The target is the toxin CcdB from Betaproteobacteria.

Target sequence: MARFDVYTNPDRSERVHTPFIIDLQNSFLVMLDTFVAVPLRVEAVIPGRLANIHPVFTIAGQDLVMDTPMMATFPKRGLGRPVTNLHSSQLDIQDALDALLGEY

Starting minibinder sequence: SEPSMKEVFEAFFSAVESGELNKRVDAFVALVGIDGAIAVLMPDNPEKAERLRKIIQEFFDALKEVPPGEGRQALIRLLAQGYRRELLEIAS

Backbone model:
Amino acid sequence: MARFDVYTNPDRSERVHTPFIIDLQNSFLVMLDTFVAVPLRVEAVIPGRLANIHPVFTIAGQDLVMDTPMMATFPKRGLGRPVTNLHSSQLDIQDALDALLGEY
Amino acid sequence: SEPSMKEVFEAFFSAVESGELNKRVDAFVALVGIDGAIAVLMPDNPEKAERLRKIIQEFFDALKEVPPGEGRQALIRLLAQGYRRELLEIAS
Repeated sequence: MARFDVYTNPDRSERVHTPFIIDLQNSFLVMLDTFVAVPLRVEAVIPGRLANIHPVFTIAGQDLVMDTPMMATFPKRGLGRPVTNLHSSQLDIQDALDALLGEY
Repeated sequence: SEPSMKEVFEAFFSAVESGELNKRVDAFVALVGIDGAIAVLMPDNPEKAERLRKIIQEFFDALKEVPPGEGRQALIRLLAQGYRRELLEIAS
């Protein structure tokens, strides 16, 4: 498990609209049985998407929106192997988190 | 095996002292992760959990006031000594 790993959403009931989640966990907390992640969702469920807060990534041929405000802790139990890793997009991910936090 | 909150805070302060949390994005993600850890590891200690959350939030707020530049890391280490001691005592 590495930061920016993308996993299939373990909740089957959400997968039609939220097929994946992205791991944002700090490296110093990898001993926990939980991690901090953000859902990757179809655009139809995010009306009023703001490009600077809700970046789009292509995962397994599908364009998905990082729903940054829905950051939460998730259990590691029930995860499969990662589908991909988005470390190459880390600046866009960091910019989205900064935009969510706003200015001072 | 499941970590203790003491082990979680020891790892957190090591990350603080190494500069790993100097970006506010990483500090925010850390706060969310620690809040989740408290909820999972201390389900039967709500008063203690609330004390830990207050102190960790006070520490994050204090870190925001440490000026950038030379000597920042030394000031962070000095600031962290008191918070580390208090958090570890409560978490024990």

All structures and outcomes here come from computational prediction, and none has been measured.

The Ala15Met mutant is predicted to bind more weakly than the starting design, which remains the baseline. Ala15, in the binder's first helix, rests against target Phe28. Methionine keeps that contact, but binder Leu21 loses its hold on the ring and binder Ile34 meets it instead. The longer side chain probably disturbs the fit of its neighbours.

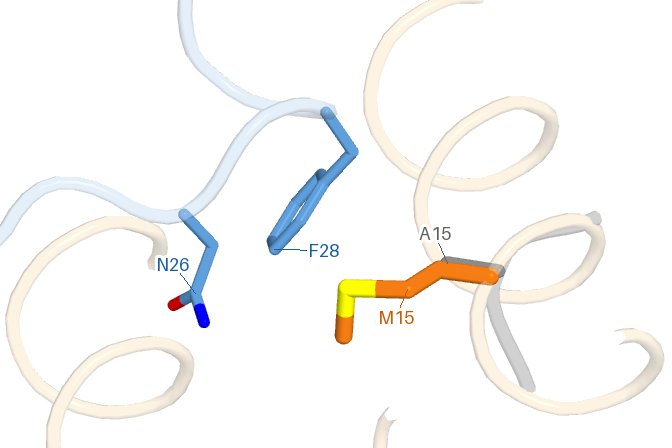
Ala15Met near target Asn26 and Phe28, with the old side chain in gray, the new one in orange and target residues in blue. Dashes in these pictures mark polar contacts in a single prediction; some don't hold up in repeat predictions, and the text doesn't count them.

In this binder, Phe12Lys sharply reduces predicted binding. Phe12, also in the first helix, lies against target Phe28, and with lysine there the binder cannot be placed reliably on the target. There are no new contacts to interpret, but a charged amine is plausibly a poor substitute for an aromatic ring in a nonpolar cluster.

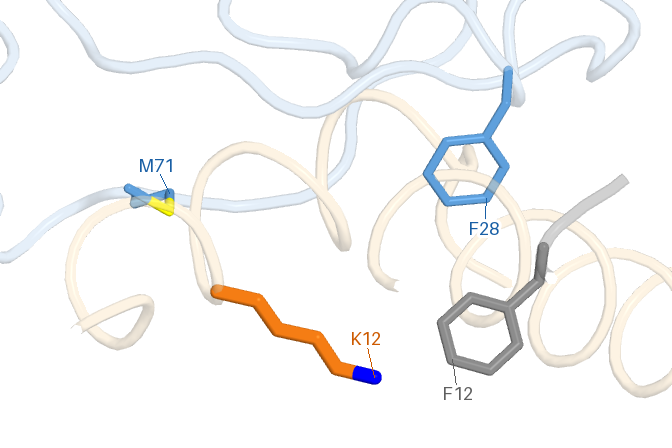
Phe12Lys laid onto the baseline pose, with target Phe28 and Met71.

Next is the binder carrying Ala11Val, which roughly matches the baseline in modelled binding. Ala11, in the first helix, only grazes target Phe28 and Met31. Valine makes fuller contact with Met31, and binder Glu20 picks up a contact with target Phe28. There seems to be room for a little more nonpolar bulk, but no clear reward, so alanine stays.

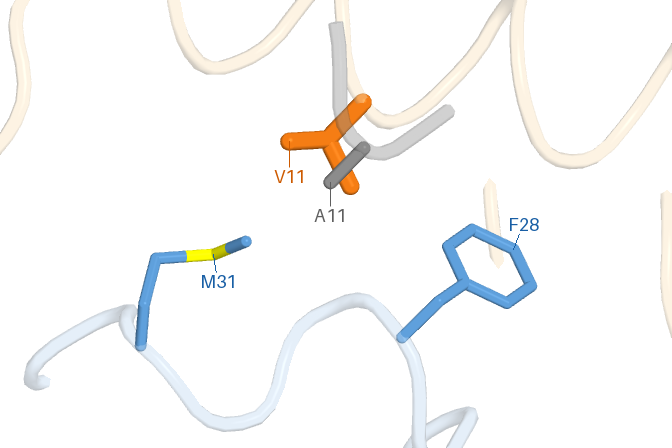
Ala11Val with target Phe28 and Met31.

The computed effect of Ala30Lys on target engagement is a large drop from the baseline. Ala30, in the second helix, touches target Phe28 and hydrogen bonds through its backbone to target Asn26. The mutant has no dependable bound arrangement. A long, charged side chain may be hard to accommodate where a methyl group meets the ring.

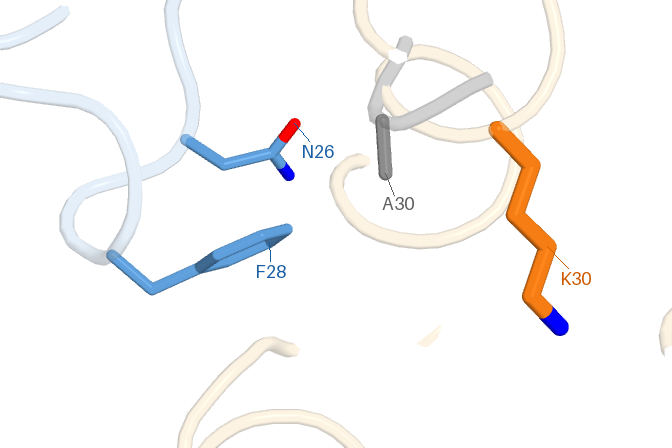
Ala30Lys laid onto the baseline pose, with target Asn26 and Phe28.

If we introduce Leu41Met, predicted binding holds about steady. Leu41, in the second helix, brushes target Leu32. Methionine has no consistent target partner, while binder Ile34 gains a contact with target Leu29. Exchanging one hydrophobic side chain for another appears to matter little at this margin, and the mutation is not kept.

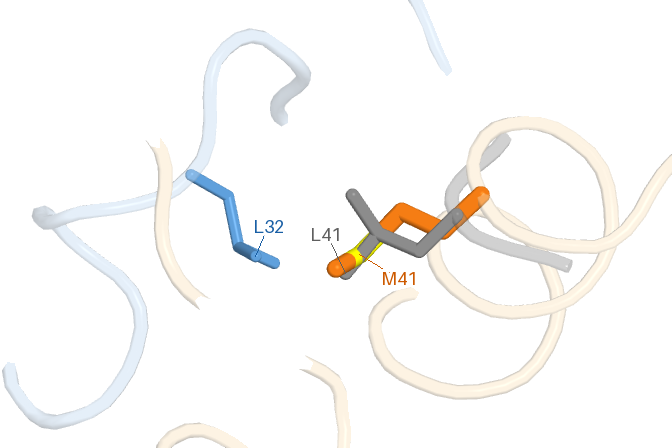
Leu41Met with target Leu32.

Relative to the baseline, Ala30Tyr lowers predicted affinity. Tyrosine lies against target Asn26 and Phe28, but the backbone hydrogen bond that alanine makes to Asn26 is gone. Among the shifts elsewhere, binder Leu21 leaves target Phe28 and binder Arg24 loses its hydrogen bond to the backbone of target Asp98. New contacts from binder Val32 to target Ala72 and binder Ile34 to target Phe28 evidently do not compensate. A ring may suit this spot better than lysine's charge while still crowding it.

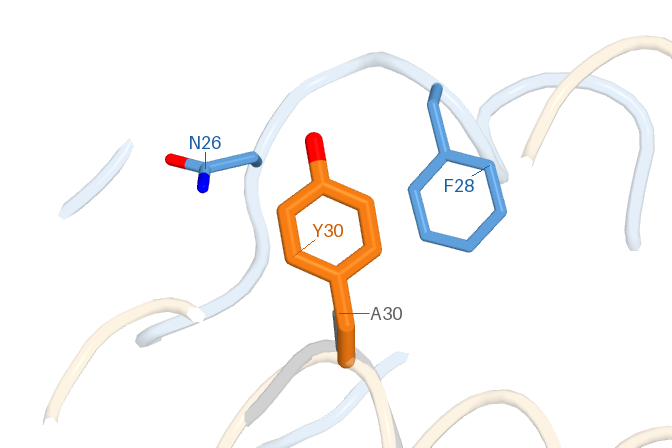
Ala30Tyr with target Asn26 and Phe28.

The Lys23Ser mutant is expected to bind more strongly than the baseline. Lys23, in the loop between the first two helices, makes only glancing contact with target Gln94, and serine has no lasting contact at all. Binder Glu2 no longer sits near the like charge of target Asp33, which could help, but binder Ala30 loses its backbone hydrogen bond to target Asn26. The contacts do not clearly explain the gain. Lys23Ser is carried forward as the new baseline.

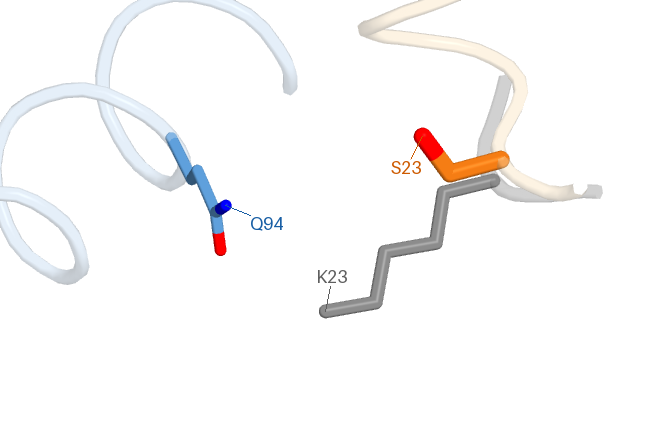
Lys23Ser with target Gln94.

In this binder, Gly36Leu greatly reduces modelled binding. Gly36, in the second helix, sits just within reach of target Thr73, and the leucine mutant yields no trustworthy placement on the target. The helix likely passes too close to the target's strand here to admit a bulky, branched side chain.

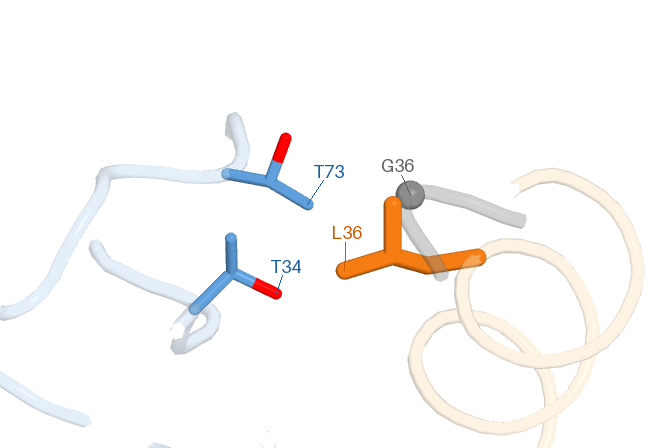
Gly36Leu with target Thr34 and Thr73.

The binder carrying Lys64Tyr performs about as well as the baseline in predicted binding. In the baseline, Lys64 of the third helix leans on target Tyr104. The new tyrosine forms no persistent contact with that ring or any other target residue, which suggests that the original contact contributes little. The baseline is unchanged.

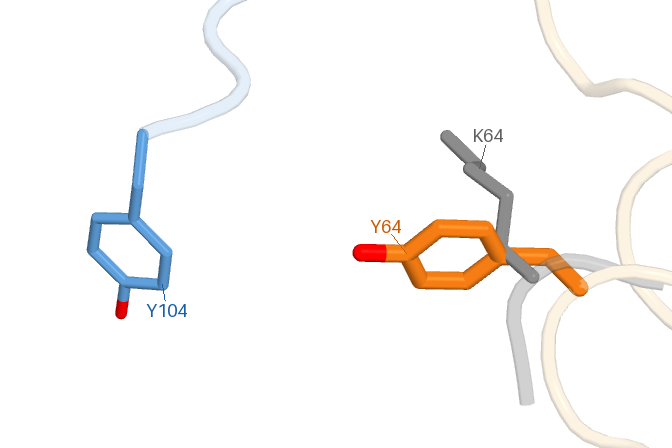
Lys64Tyr with target Tyr104.

With Lys64Arg, computed target engagement is comparable to the baseline. Arginine preserves the positive charge, yet it too gives up the contact with target Tyr104. Since an aromatic and a basic replacement fare alike, neither the charge nor the contact seems important here. Lysine stays.

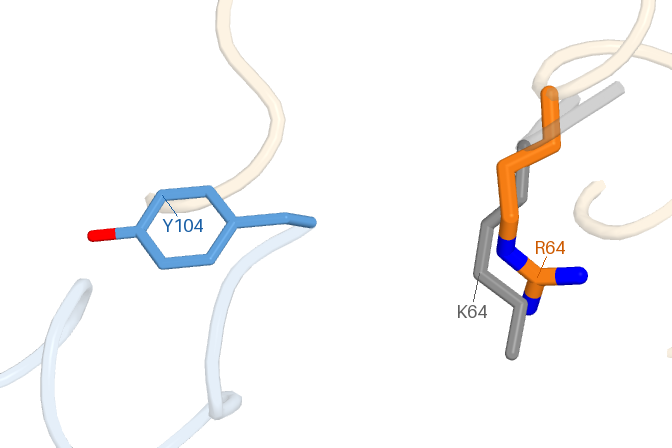
Lys64Arg with target Tyr104.

If we introduce Ala30Ser, the prediction is much looser binding. Serine retains alanine's contact with target Phe28 and adds a hydrogen bond to target Asn26, while binder Glu20 loses its hydrogen bond to target Ser27. Burying a hydroxyl beside the ring may cost more than the new bond returns. Taken with lysine and tyrosine, this suggests that position 30 needs a side chain that is both small and nonpolar.

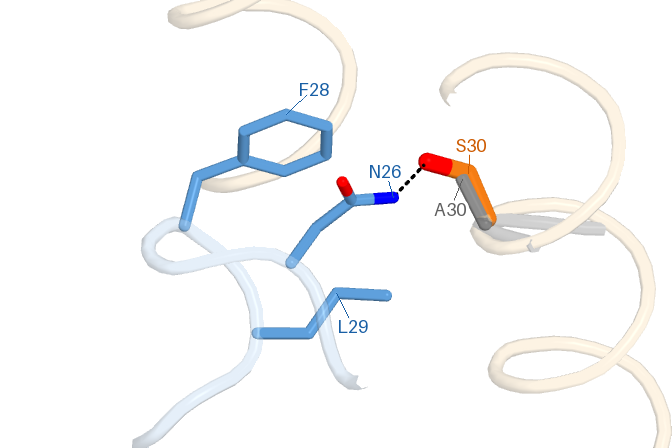
Ala30Ser with target Asn26, Phe28 and Leu29.

Against the baseline, Ala11Gly lowers predicted affinity by a wide margin. Glycine still skims target Phe28 but loses alanine's faint contact with target Met31. Backbone hydrogen bonding to target Asn26 passes from binder Asp26 to binder Ala30, and binder Ile34 reaches target Phe28. Since valine is tolerated here, the likely trouble is having no side chain, which removes nonpolar surface and can loosen a helix.

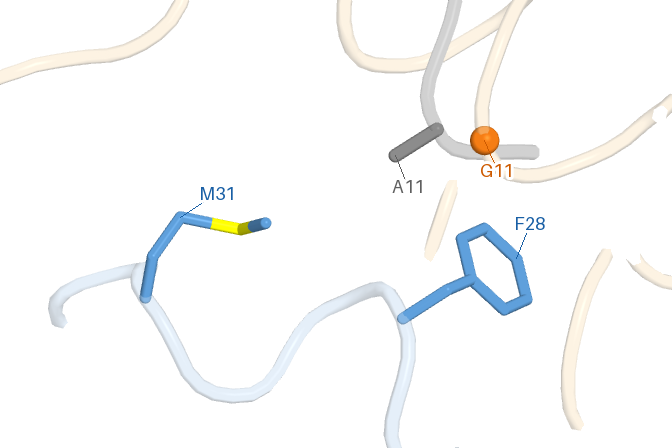
Ala11Gly with target Phe28 and Met31.

The Leu21Lys mutant is predicted to bind far more weakly than the baseline. Leu21, in the loop after the first helix, sits against target Phe28. Lysine abandons the ring and hydrogen bonds to target Ser27, while binder Glu20 loses its own bond to that serine. In effect one hydrogen bond replaces another, apparently leaving nothing to offset the lost hydrophobic contact.

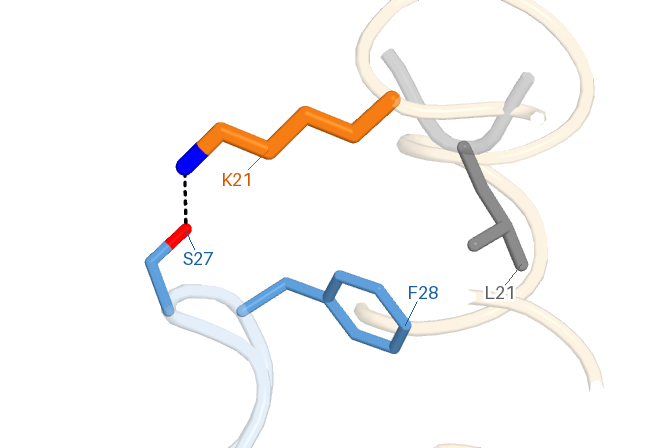
Leu21Lys with target Ser27 and Phe28.

In this binder, Ala15Phe reduces computed binding. Phenylalanine touches target Phe28, as alanine does, and binder Ala11 and Ile34 also settle against that ring. However, binder Leu21 loses contact with it, and the hydrogen bond from binder Glu20 to target Ser27 disappears. As with methionine, extra bulk at position 15 seems to displace the neighbouring loop from more useful interactions.

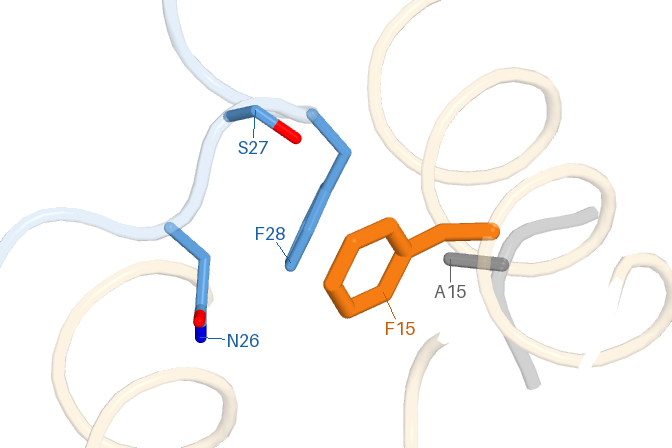
Ala15Phe with target Asn26, Ser27 and Phe28.

Next is the binder carrying Val25Arg, which outperforms the baseline in predicted binding. Val25, near the start of the second helix, lies against target Leu97 and Asp98. Arginine keeps the Leu97 contact, extends to target Gln94 and forms a salt bridge with Asp98. Binder Arg24 gives up its own salt bridge to Asp98 and its hydrogen bond to that residue's backbone. Farther off, binder Glu20 gains contact with target Phe28, and binder Glu2 is again near target Asp33.

Arginine probably suits this partly nonpolar, partly acidic stretch of target helix because its hydrocarbon stem can cover the leucine while its charged tip pairs with the aspartate. Val25Arg joins Lys23Ser in the baseline.

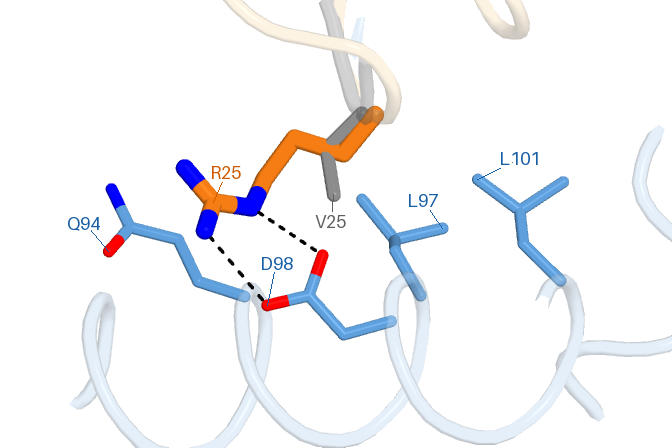
Val25Arg with target Gln94, Leu97, Asp98 and Leu101.

The modelled effect of Arg77Glu is reduced target engagement relative to the baseline. Position 77 is in the binder's fourth helix, where neither residue keeps in contact with the target. Binder Phe12 gains contact with target Phe28, and binder Glu2 moves away from target Asp33, but neither shift explains a loss. The charge reversal may act indirectly, through the binder's fold or longer-range electrostatics. Arginine stays.

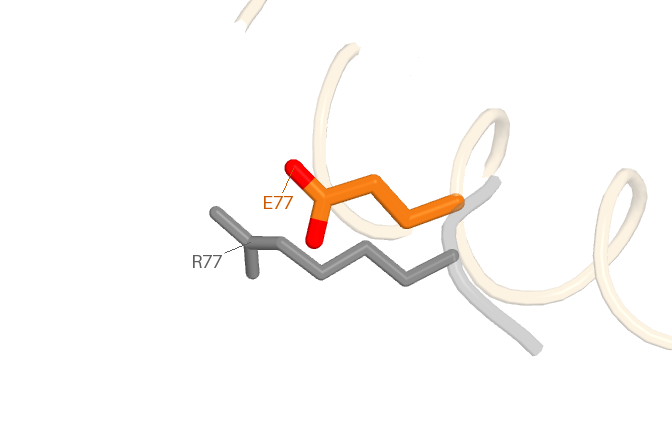
Arg77Glu, with no target residue close enough to be drawn.

If we introduce Glu2Arg, expected binding stays about level with the baseline. Glu2, in the binder's N-terminal loop, is close to the negative charge of target Asp33, and arginine turns that pairing into a salt bridge. The chemistry looks favorable, but charges near a chain end are often mobile and screened by water, which may be why so little changes. The mutation is not kept.

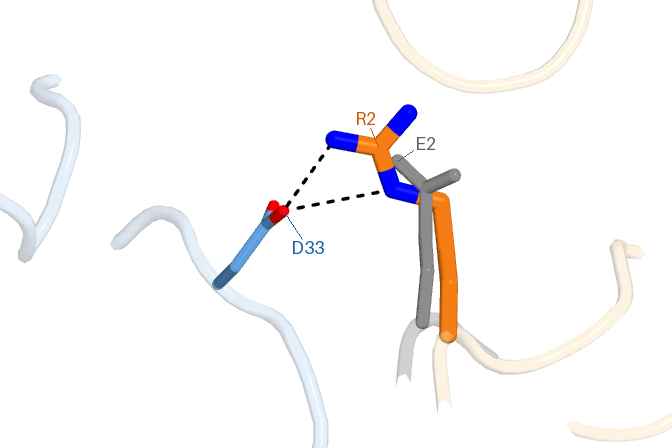
Glu2Arg with target Asp33.

The best design carries Lys23Ser and Val25Arg. It is predicted to bind far better than the starting design, and its interface is modelled with confidence.

Final sequence: SEPSMKEVFEAFFSAVESGELNSRRDAFVALVGIDGAIAVLMPDNPEKAERLRKIIQEFFDALKEVPPGEGRQALIRLLAQGYRRELLEIAS

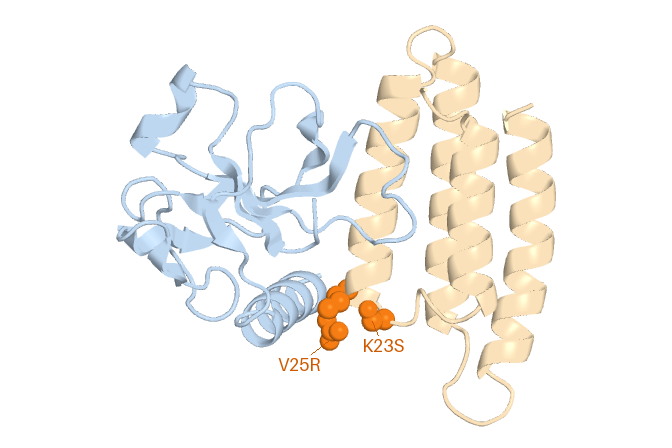
The whole final complex, with the target in pale blue, the binder in pale orange and the side chains introduced by Lys23Ser and Val25Arg as orange spheres.

The predictions favor a binder that surrounds target Phe28 with closely fitted nonpolar side chains. That means alanine at binder positions 15 and 30, leucine at 21, and alanine or valine at 11, with binder Glu20 hydrogen bonding to target Ser27 alongside. Phenylalanine is much preferred to lysine at binder position 12, although its contact with the ring does not persist in every model.

The second helix supplies most of the remaining interface. Binder Phe28, Val29, Val32 and Ala37 cover a hydrophobic surface formed by target Leu24, Leu32, Val36, Met71, Ala72 and Leu101. Binder Asp26 pairs with target Arg3, and binder Arg24 hydrogen bonds to the backbone of target Leu101. These positions are untested by mutation, so their roles rest on modelled contacts alone. Among tested positions, the predictions favor arginine at 25, facing target Leu97 and Asp98, and serine over lysine at 23.

They disfavor bulk at binder positions 15, 30 and 36, lysine at 12, 21 or 30, serine at 30, glycine at 11 and glutamate at 77. The substitutions tried at 2, 41 and 64 make little difference. A new hydrogen bond or salt bridge does not by itself improve predicted binding, so each is best judged together with its effect on the packing around target Phe28 and the hydrogen bond to target Ser27.